The starting design is an 87-residue minibinder that rests its first two helices against the target, endoribonuclease L-PSP. All structures here are computed, and each reported effect comes from a model's assessment of the interface, not from an experiment.

Target sequence: MGDIVDVPGVTTGTSPYPSARRVGDLVFVSGQVSFDDTGHVVGTDVVEQTRHSLTRLDRVLAAAGTTLHDIASATVYLANAGDAPRFNEEWMRWFAAEHRPARATVVADLLDPQLLVEIQAIAVTGRGSTEGKEAE

Starting binder sequence: NYENLSEEEKEASRQAFFELYLKYRGVLLNILDKAEKAGKFSEVFDKIFDMSYEQAEKAFKEIREKIEEGKATAEIVFELLEKYANQ

Here is the predicted structure of the unmutated complex.
Amino acid sequence: MGDIVDVPGVTTGTSPYPSARRVGDLVFVSGQVSFDDTGHVVGTDVVEQTRHSLTRLDRVLAAAGTTLHDIASATVYLANAGDAPRFNEEWMRWFAAEHRPARATVVADLLDPQLLVEIQAIAVTGRGSTEGKEAE
Amino acid sequence: NYENLSEEEKEASRQAFFELYLKYRGVLLNILDKAEKAGKFSEVFDKIFDMSYEQAEKAFKEIREKIEEGKATAEIVFELLEKYANQ
Repeated sequence: MGDIVDVPGVTTGTSPYPSARRVGDLVFVSGQVSFDDTGHVVGTDVVEQTRHSLTRLDRVLAAAGTTLHDIASATVYLANAGDAPRFNEEWMRWFAAEHRPARATVVADLLDPQLLVEIQAIAVTGRGSTEGKEAE
Repeated sequence: NYENLSEEEKEASRQAFFELYLKYRGVLLNILDKAEKAGKFSEVFDKIFDMSYEQAEKAFKEIREKIEEGKATAEIVFELLEKYANQ
């Protein structure tokens, strides 16, 4: 099942990529940045943008039938190396220590100069969701 | 403020937010979507994050009721968050 996931406000059927792609148990989530549904940047510092980008990521995961705890791997692009400590502190709020995904974090120019962070994730259905059954 | 908390207090805050997320994910996402559309994402997020678990849970339960009734406007949602933040 190579299911295409398009989330309103994130992608459409004419976007050059979907919000996510499901392949078997794997969910490949396109990089999320801090755009609102109209393309304006939300948040002026890395903490605000991380919160918003993770909220958008979770919207896509929900549409794909997964949760943040299903993320096995993440790649994080930061515009500024000096932002890493504040980014990490906010990241830790979203991922309890025993559930944190494997992660690469690198510095990169992002396509919009106002963007400070981009997060791309790979989630695994069925394995992670059994640990989060409290949400029933 | 979070930045002024001891490391122990910070960890407690992280666990409280984590538990809120697990239990009320759909409500949280609904609130944040409305906050984004109203241009208040950061303000609303800070308000939720600064609430105790008990305050947030009471707010989210009432907001969920409004959502289920089809009556959860952004104004009502933000008023309920403010109501319980002051308790």

Binder helix 1 covers most of the site. Its Phe17 and Phe18 lie against target Trp94, His69 and His99, while its Tyr21 and Arg25 meet target Asp58. From helix 2, binder Phe41, Phe45 and Phe49 rest on a surface that includes target Arg51, Arg93 and Trp94. Each round tests a replacement on the best design so far, called the reference, beginning with this one.

What does R25Y, in binder helix 1, do to the complex?

Prediction: Computed binding goes down sharply. Binder Arg25 forms a salt bridge with target Asp58, hydrogen-bonds to the backbone of Asp58 and Thr66, and touches Ala62 and Thr67. With tyrosine, the model finds no reliable placement for the binder. The long, rigid ring may fit this polar spot poorly.

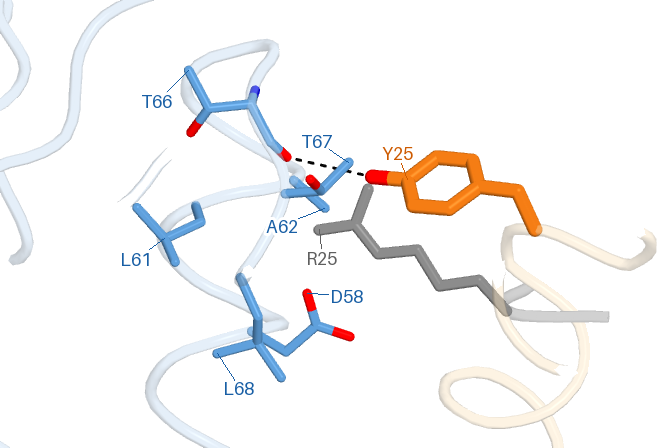
R25Y is shown near target Asp58, Thr66 and Thr67, with the old side chain gray, the new one orange and target residues blue. Throughout, dashed lines are the polar contacts of just the one model drawn; a bond that most other predictions lack is treated as absent in the text.

How does S42N, in helix 2, compare with the reference?

Prediction: It is predicted to stabilize the complex and becomes the reference. Asparagine lies against target Glu48, as serine does, and its larger neutral side chain may fill that space better. Salt bridges also appear elsewhere, from binder Glu3 to target Arg86 and from binder Lys37 to target Asp37, so the benefit could be indirect.

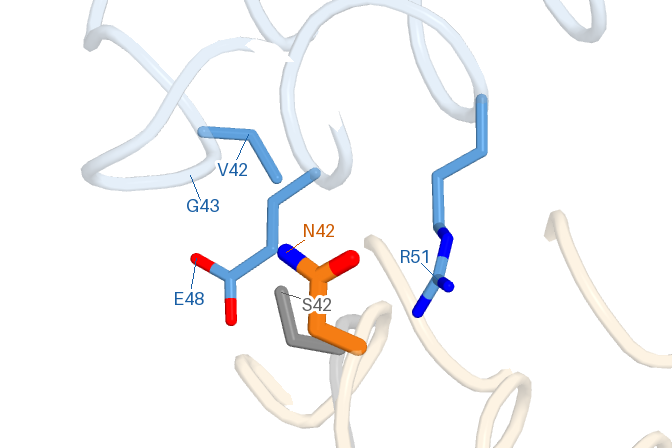
S42N is shown with target Glu48 and Arg51.

What follows from E3K, in the binder's opening loop?

Prediction: The design is less likely to bind, by the model. Binder Glu3 pairs with target Arg86, whereas lysine finds no lasting partner. Reversing the charge removes an attraction and may add repulsion from the arginine.

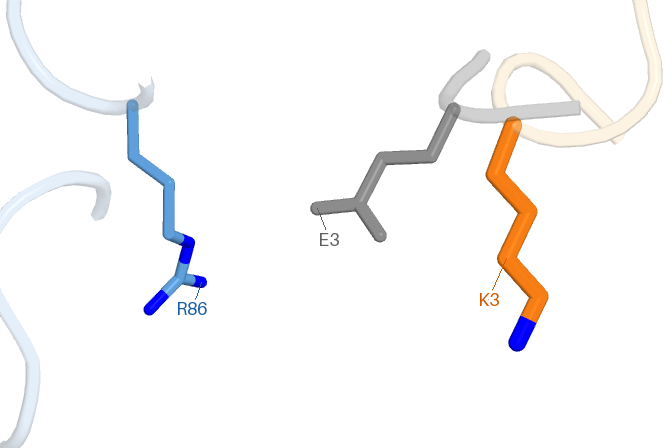
E3K is shown with target Arg86.

How does the binder respond to E36V, late in helix 1?

Prediction: Computed binding goes down. Although binder Glu36 sits near acidic target Asp36 and Asp37, it hydrogen-bonds to His52 and the Asp37 backbone and forms a salt bridge with Arg59. Valine only touches His52. Other contacts shift too, with binder Glu3 and Lys37 losing their salt bridges while Glu11 and Asp46 gain some. The glutamate's polar bonds seem to outweigh the nearby like charges.

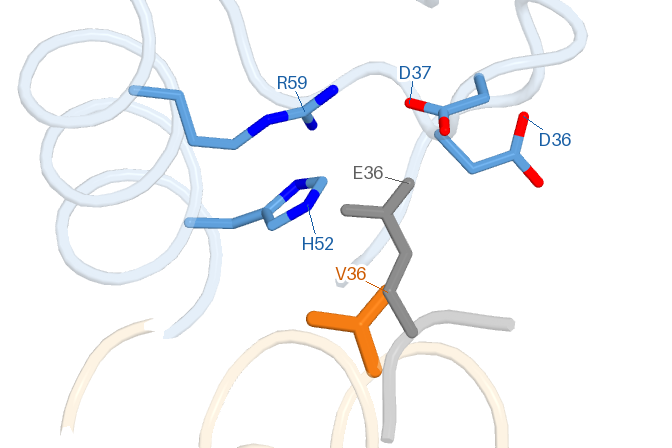
E36V is shown with target Asp36, Asp37, His52 and Arg59.

What happens with Y21A, midway along helix 1?

Prediction: The replacement is predicted to destabilize the complex severely. Binder Tyr21 lies against target Asp58 and Leu68, hydrogen-bonding to the former and to the backbone of the latter. Alanine has neither the ring nor the hydroxyl, and no dependable bound arrangement emerges. Tyr21 probably serves as an anchor, though this round cannot separate its packing from its hydrogen bonds.

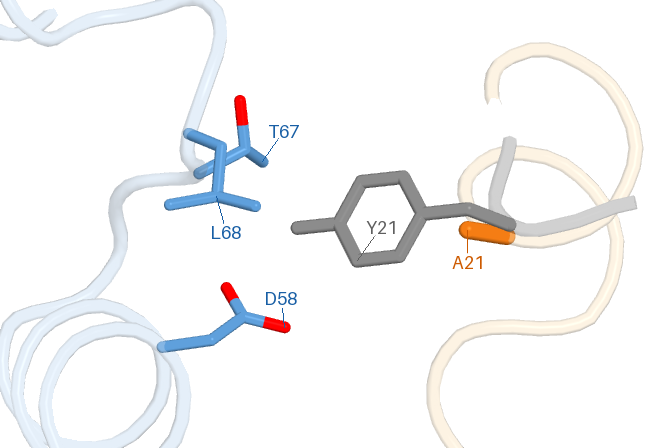
Y21A is shown with target Asp58, Thr67 and Leu68.

Where does G26Y, also in helix 1, leave the design?

Prediction: Computed binding is essentially unchanged, and the reference stays. Binder Gly26 only grazes Glu136 at the end of the target chain, and tyrosine makes no persistent contact. The position appears to have room for a ring but little for it to hold.

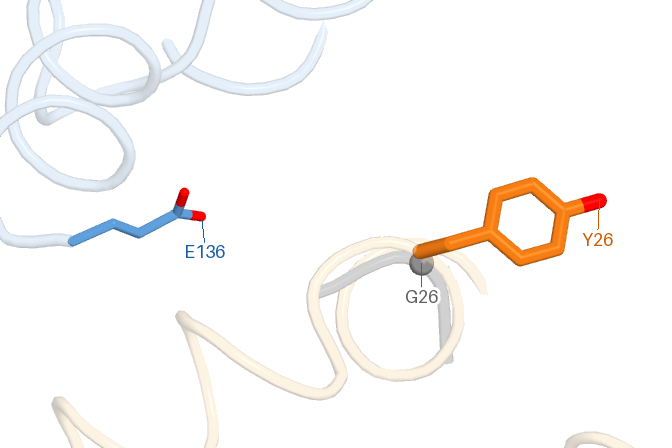
G26Y is shown with target Glu136.

What is the effect of F45V, in helix 2?

Prediction: Computed binding goes up, and this design, carrying S42N/F45V, is the new reference. Binder Phe45 touches target Arg51 and Trp94, while valine keeps only Arg51. Binder Phe49 now reaches Trp94, suggesting that the smaller side chain lets its neighbor settle in. Elsewhere, binder Tyr21 gains contact with target Thr67 and binder Glu11 pairs with target Arg100, while Glu3 loses its salt bridge.

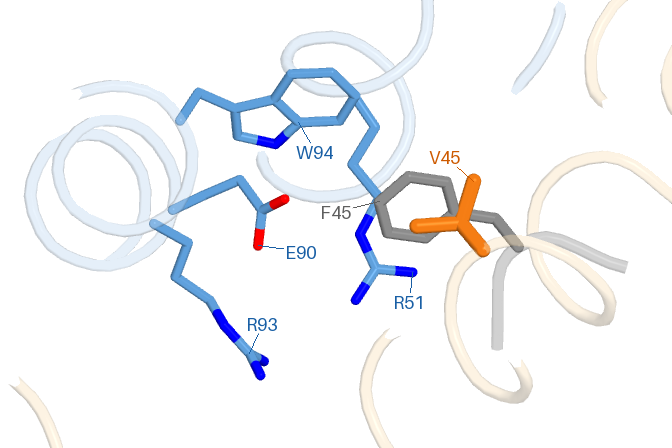
F45V is shown with target Arg51, Arg93 and Trp94.

How does K23E, in helix 1, fare?

Prediction: By the model, the design is about as likely to bind as before, and the replacement is not kept. Binder Lys23 just brushes target Ala135, and glutamate has no stable partner. A salt bridge forms between binder Asp33 and target Arg59 as the one between binder Glu11 and target Arg100 disappears. Charge at this peripheral position seems to matter little.

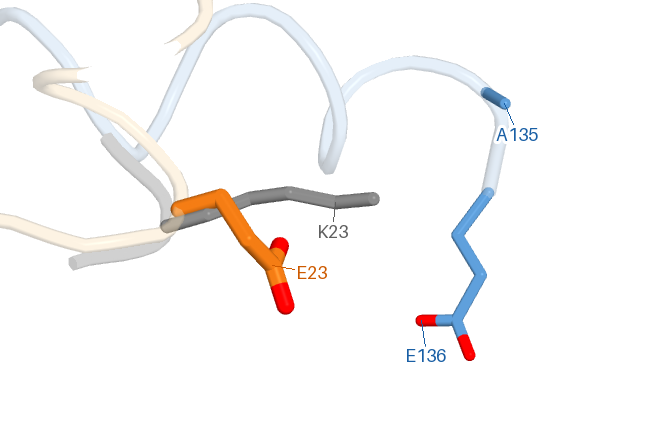
K23E is shown with target Ala135 and Glu136.

What does the model make of E11L, early in helix 1?

Prediction: It is predicted to destabilize the complex. Binder Glu11 forms a salt bridge with target Arg100, and leucine offers no regular contact in exchange. Binder Arg14 is no longer close to the similarly charged Arg100, but that relief apparently does not compensate. A polar side chain may suit this edge better than a hydrophobic one.

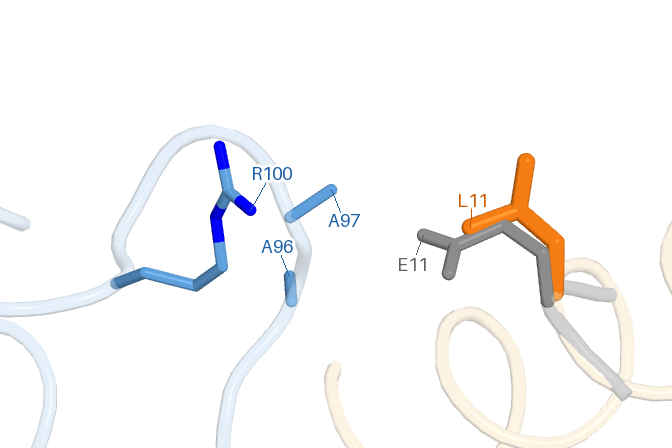
E11L is shown with target Ala96, Ala97 and Arg100.

What comes of Y2H, in the opening loop?

Prediction: Computed binding goes down. Binder Tyr2 rests against target Glu89 and Arg93, while the smaller histidine scarcely reaches Arg93. Binder Arg14 also loses its contact with Arg93, although binder Glu11 and Gln15 pick up target Ala97 and Ala96. Tyrosine's broader ring probably covers the long target side chains better.

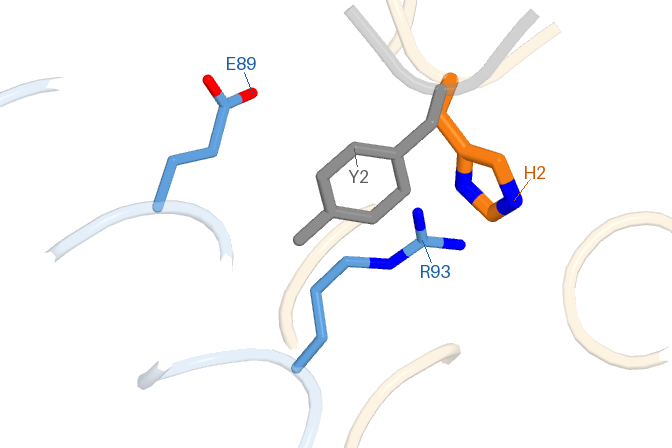
Y2H is shown with target Glu89 and Arg93.

How does F18V, in helix 1, affect the complex?

Prediction: The predicted stability holds roughly level, so the reference keeps Phe18. That residue touches target His69, Ala96 and His99. Valine retains the first two and trades His99 for Phe95. Hydrophobic contact of either shape appears sufficient here.

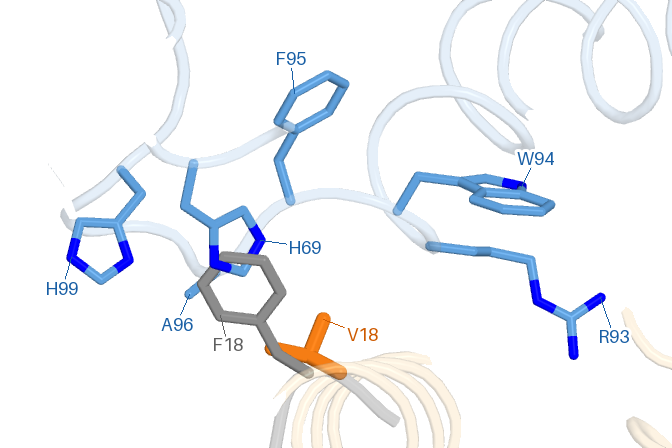
F18V is shown with target His69, Phe95, Ala96 and His99.

What does R25Y do now that the reference carries S42N/F45V?

Prediction: The design is far less likely to bind, by the model. This time tyrosine can be placed, but it touches only target Thr67. Gone are arginine's salt bridge with Asp58, its hydrogen bond to the Thr66 backbone and its contact with Ala62. Binder Lys37 also loses target Asp37. Failing to engage Asp58 is a plausible cause.

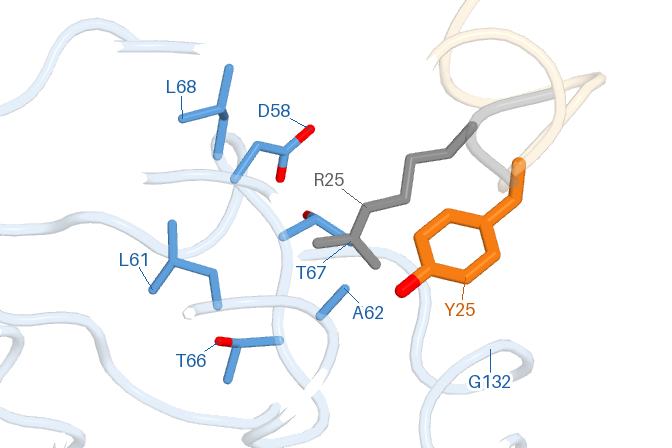
R25Y is shown with target Asp58, Ala62, Thr66 and Thr67.

How does N42D, in helix 2, turn out?

Prediction: Computed binding goes down. Aspartate still touches target Glu48 and adds a salt bridge with Arg51, but it puts a negative charge beside that glutamate. Binder Arg14, Glu36 and Lys37 each lose a target interaction as well. Because asparagine and aspartate are nearly the same shape, charge is the likely explanation.

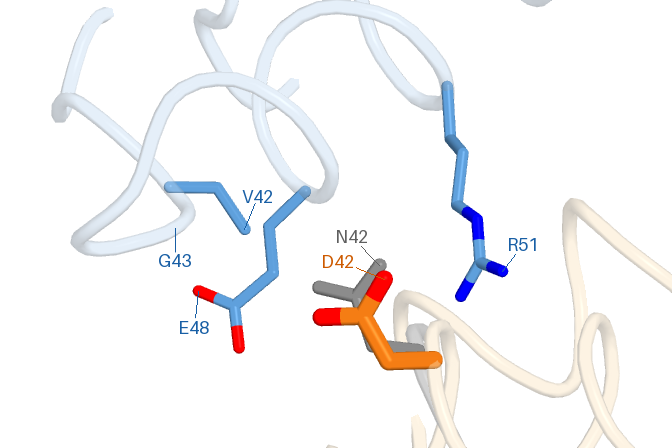
N42D is shown with target Glu48 and Arg51.

What about R64D, in helix 3?

Prediction: Computed binding hardly moves, and the reference stands. Neither arginine nor aspartate keeps in touch with the target, which fits a position outside the interface. The salt bridge from binder Lys37 to target Asp37 disappears at no evident cost, so it may contribute little.

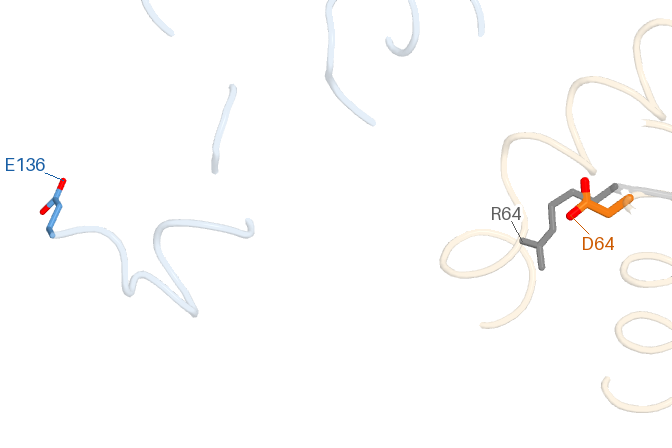
R64D is shown with target Glu136.

What happens when helix 1 takes R25H?

Prediction: The design is more likely to bind, by the model, and the reference now carries R25H/S42N/F45V. Histidine gives up arginine's contacts with target Ala62 and Thr66 and exchanges the Asp58 salt bridge for a hydrogen bond, while lying against Asp58 and Thr67. Arginine and histidine both bond to Asp58, as tyrosine is not seen to do, and histidine's compact ring may fit more snugly.

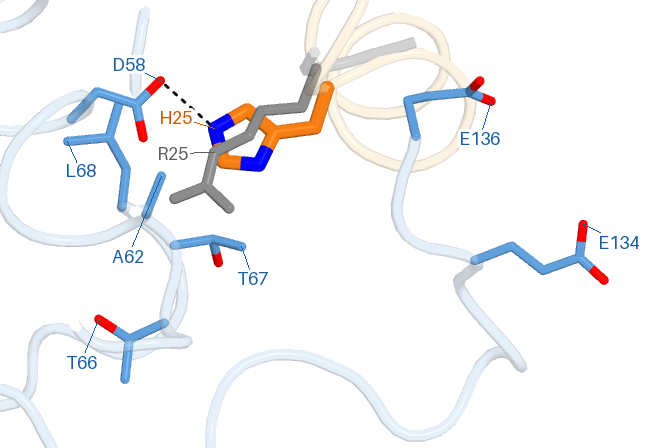
R25H is shown with target Asp58, Ala62, Thr66 and Thr67.

How does Q15L, in helix 1, compare?

Prediction: It is predicted to destabilize the complex greatly. Binder Gln15 only skims target Ala96 and Glu98, and leucine makes no sustained contact. So small a change in contacts does not explain so large an effect.

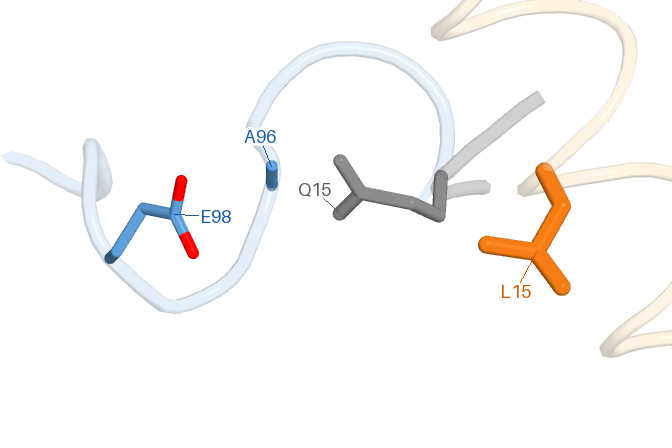
Q15L is shown with target Ala96 and Glu98.

What results from Y24K, in helix 1?

Prediction: Computed binding goes down. Neither side chain holds on to the target, and the only change in contacts is that binder Phe49 gains target Arg51. The contacts leave the decline unexplained, though tyrosine might support the binder's own fold.

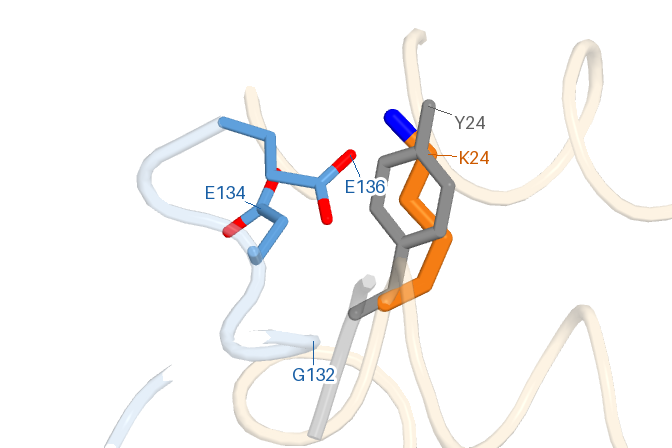
Y24K is shown with target Gly132, Glu134 and Glu136.

The best design overall carries R25H/S42N/F45V. The model is confident of its interface and rates it far more likely to bind than the starting design.

Final binder sequence: NYENLSEEEKEASRQAFFELYLKYHGVLLNILDKAEKAGKFNEVVDKIFDMSYEQAEKAFKEIREKIEEGKATAEIVFELLEKYANQ

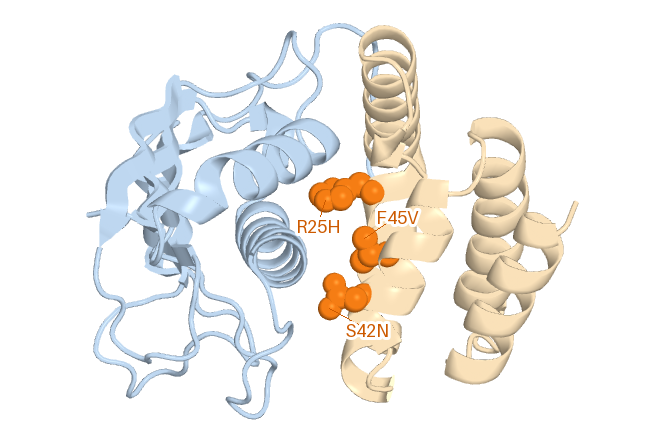
The whole final complex is shown with the target pale blue, the binder pale orange and the side chains that differ from the start as orange spheres.

For this target, the predictions favor a binder built around target Asp58 and the neighboring Thr67 and Leu68. That means tyrosine at binder position 21 and a side chain at 25 that bonds to Asp58, with histidine preferred to arginine. On helix 2, they favor neutral asparagine at 42 beside target Glu48, and compact valine at 45, with Phe49 covering target Trp94. Around the edges, they favor tyrosine at binder position 2 against target Arg93, glutamate at 36 for its bonds to target His52 and the Asp37 backbone, and glutamate at 3 and 11, although the salt bridges of those two come and go. Position 18 accepts either hydrophobic side chain tried, and 23, 26 and 64 tolerate the replacements tested.

The predictions argue most strongly against alanine at binder position 21, tyrosine at 25 and leucine at 15. They also disfavor a negative charge at 42, a positive one at 3, histidine at 2, and the hydrophobic replacements tried at 11 and 36. They favor keeping Gln15 and Tyr24, even though neither makes much contact with the target.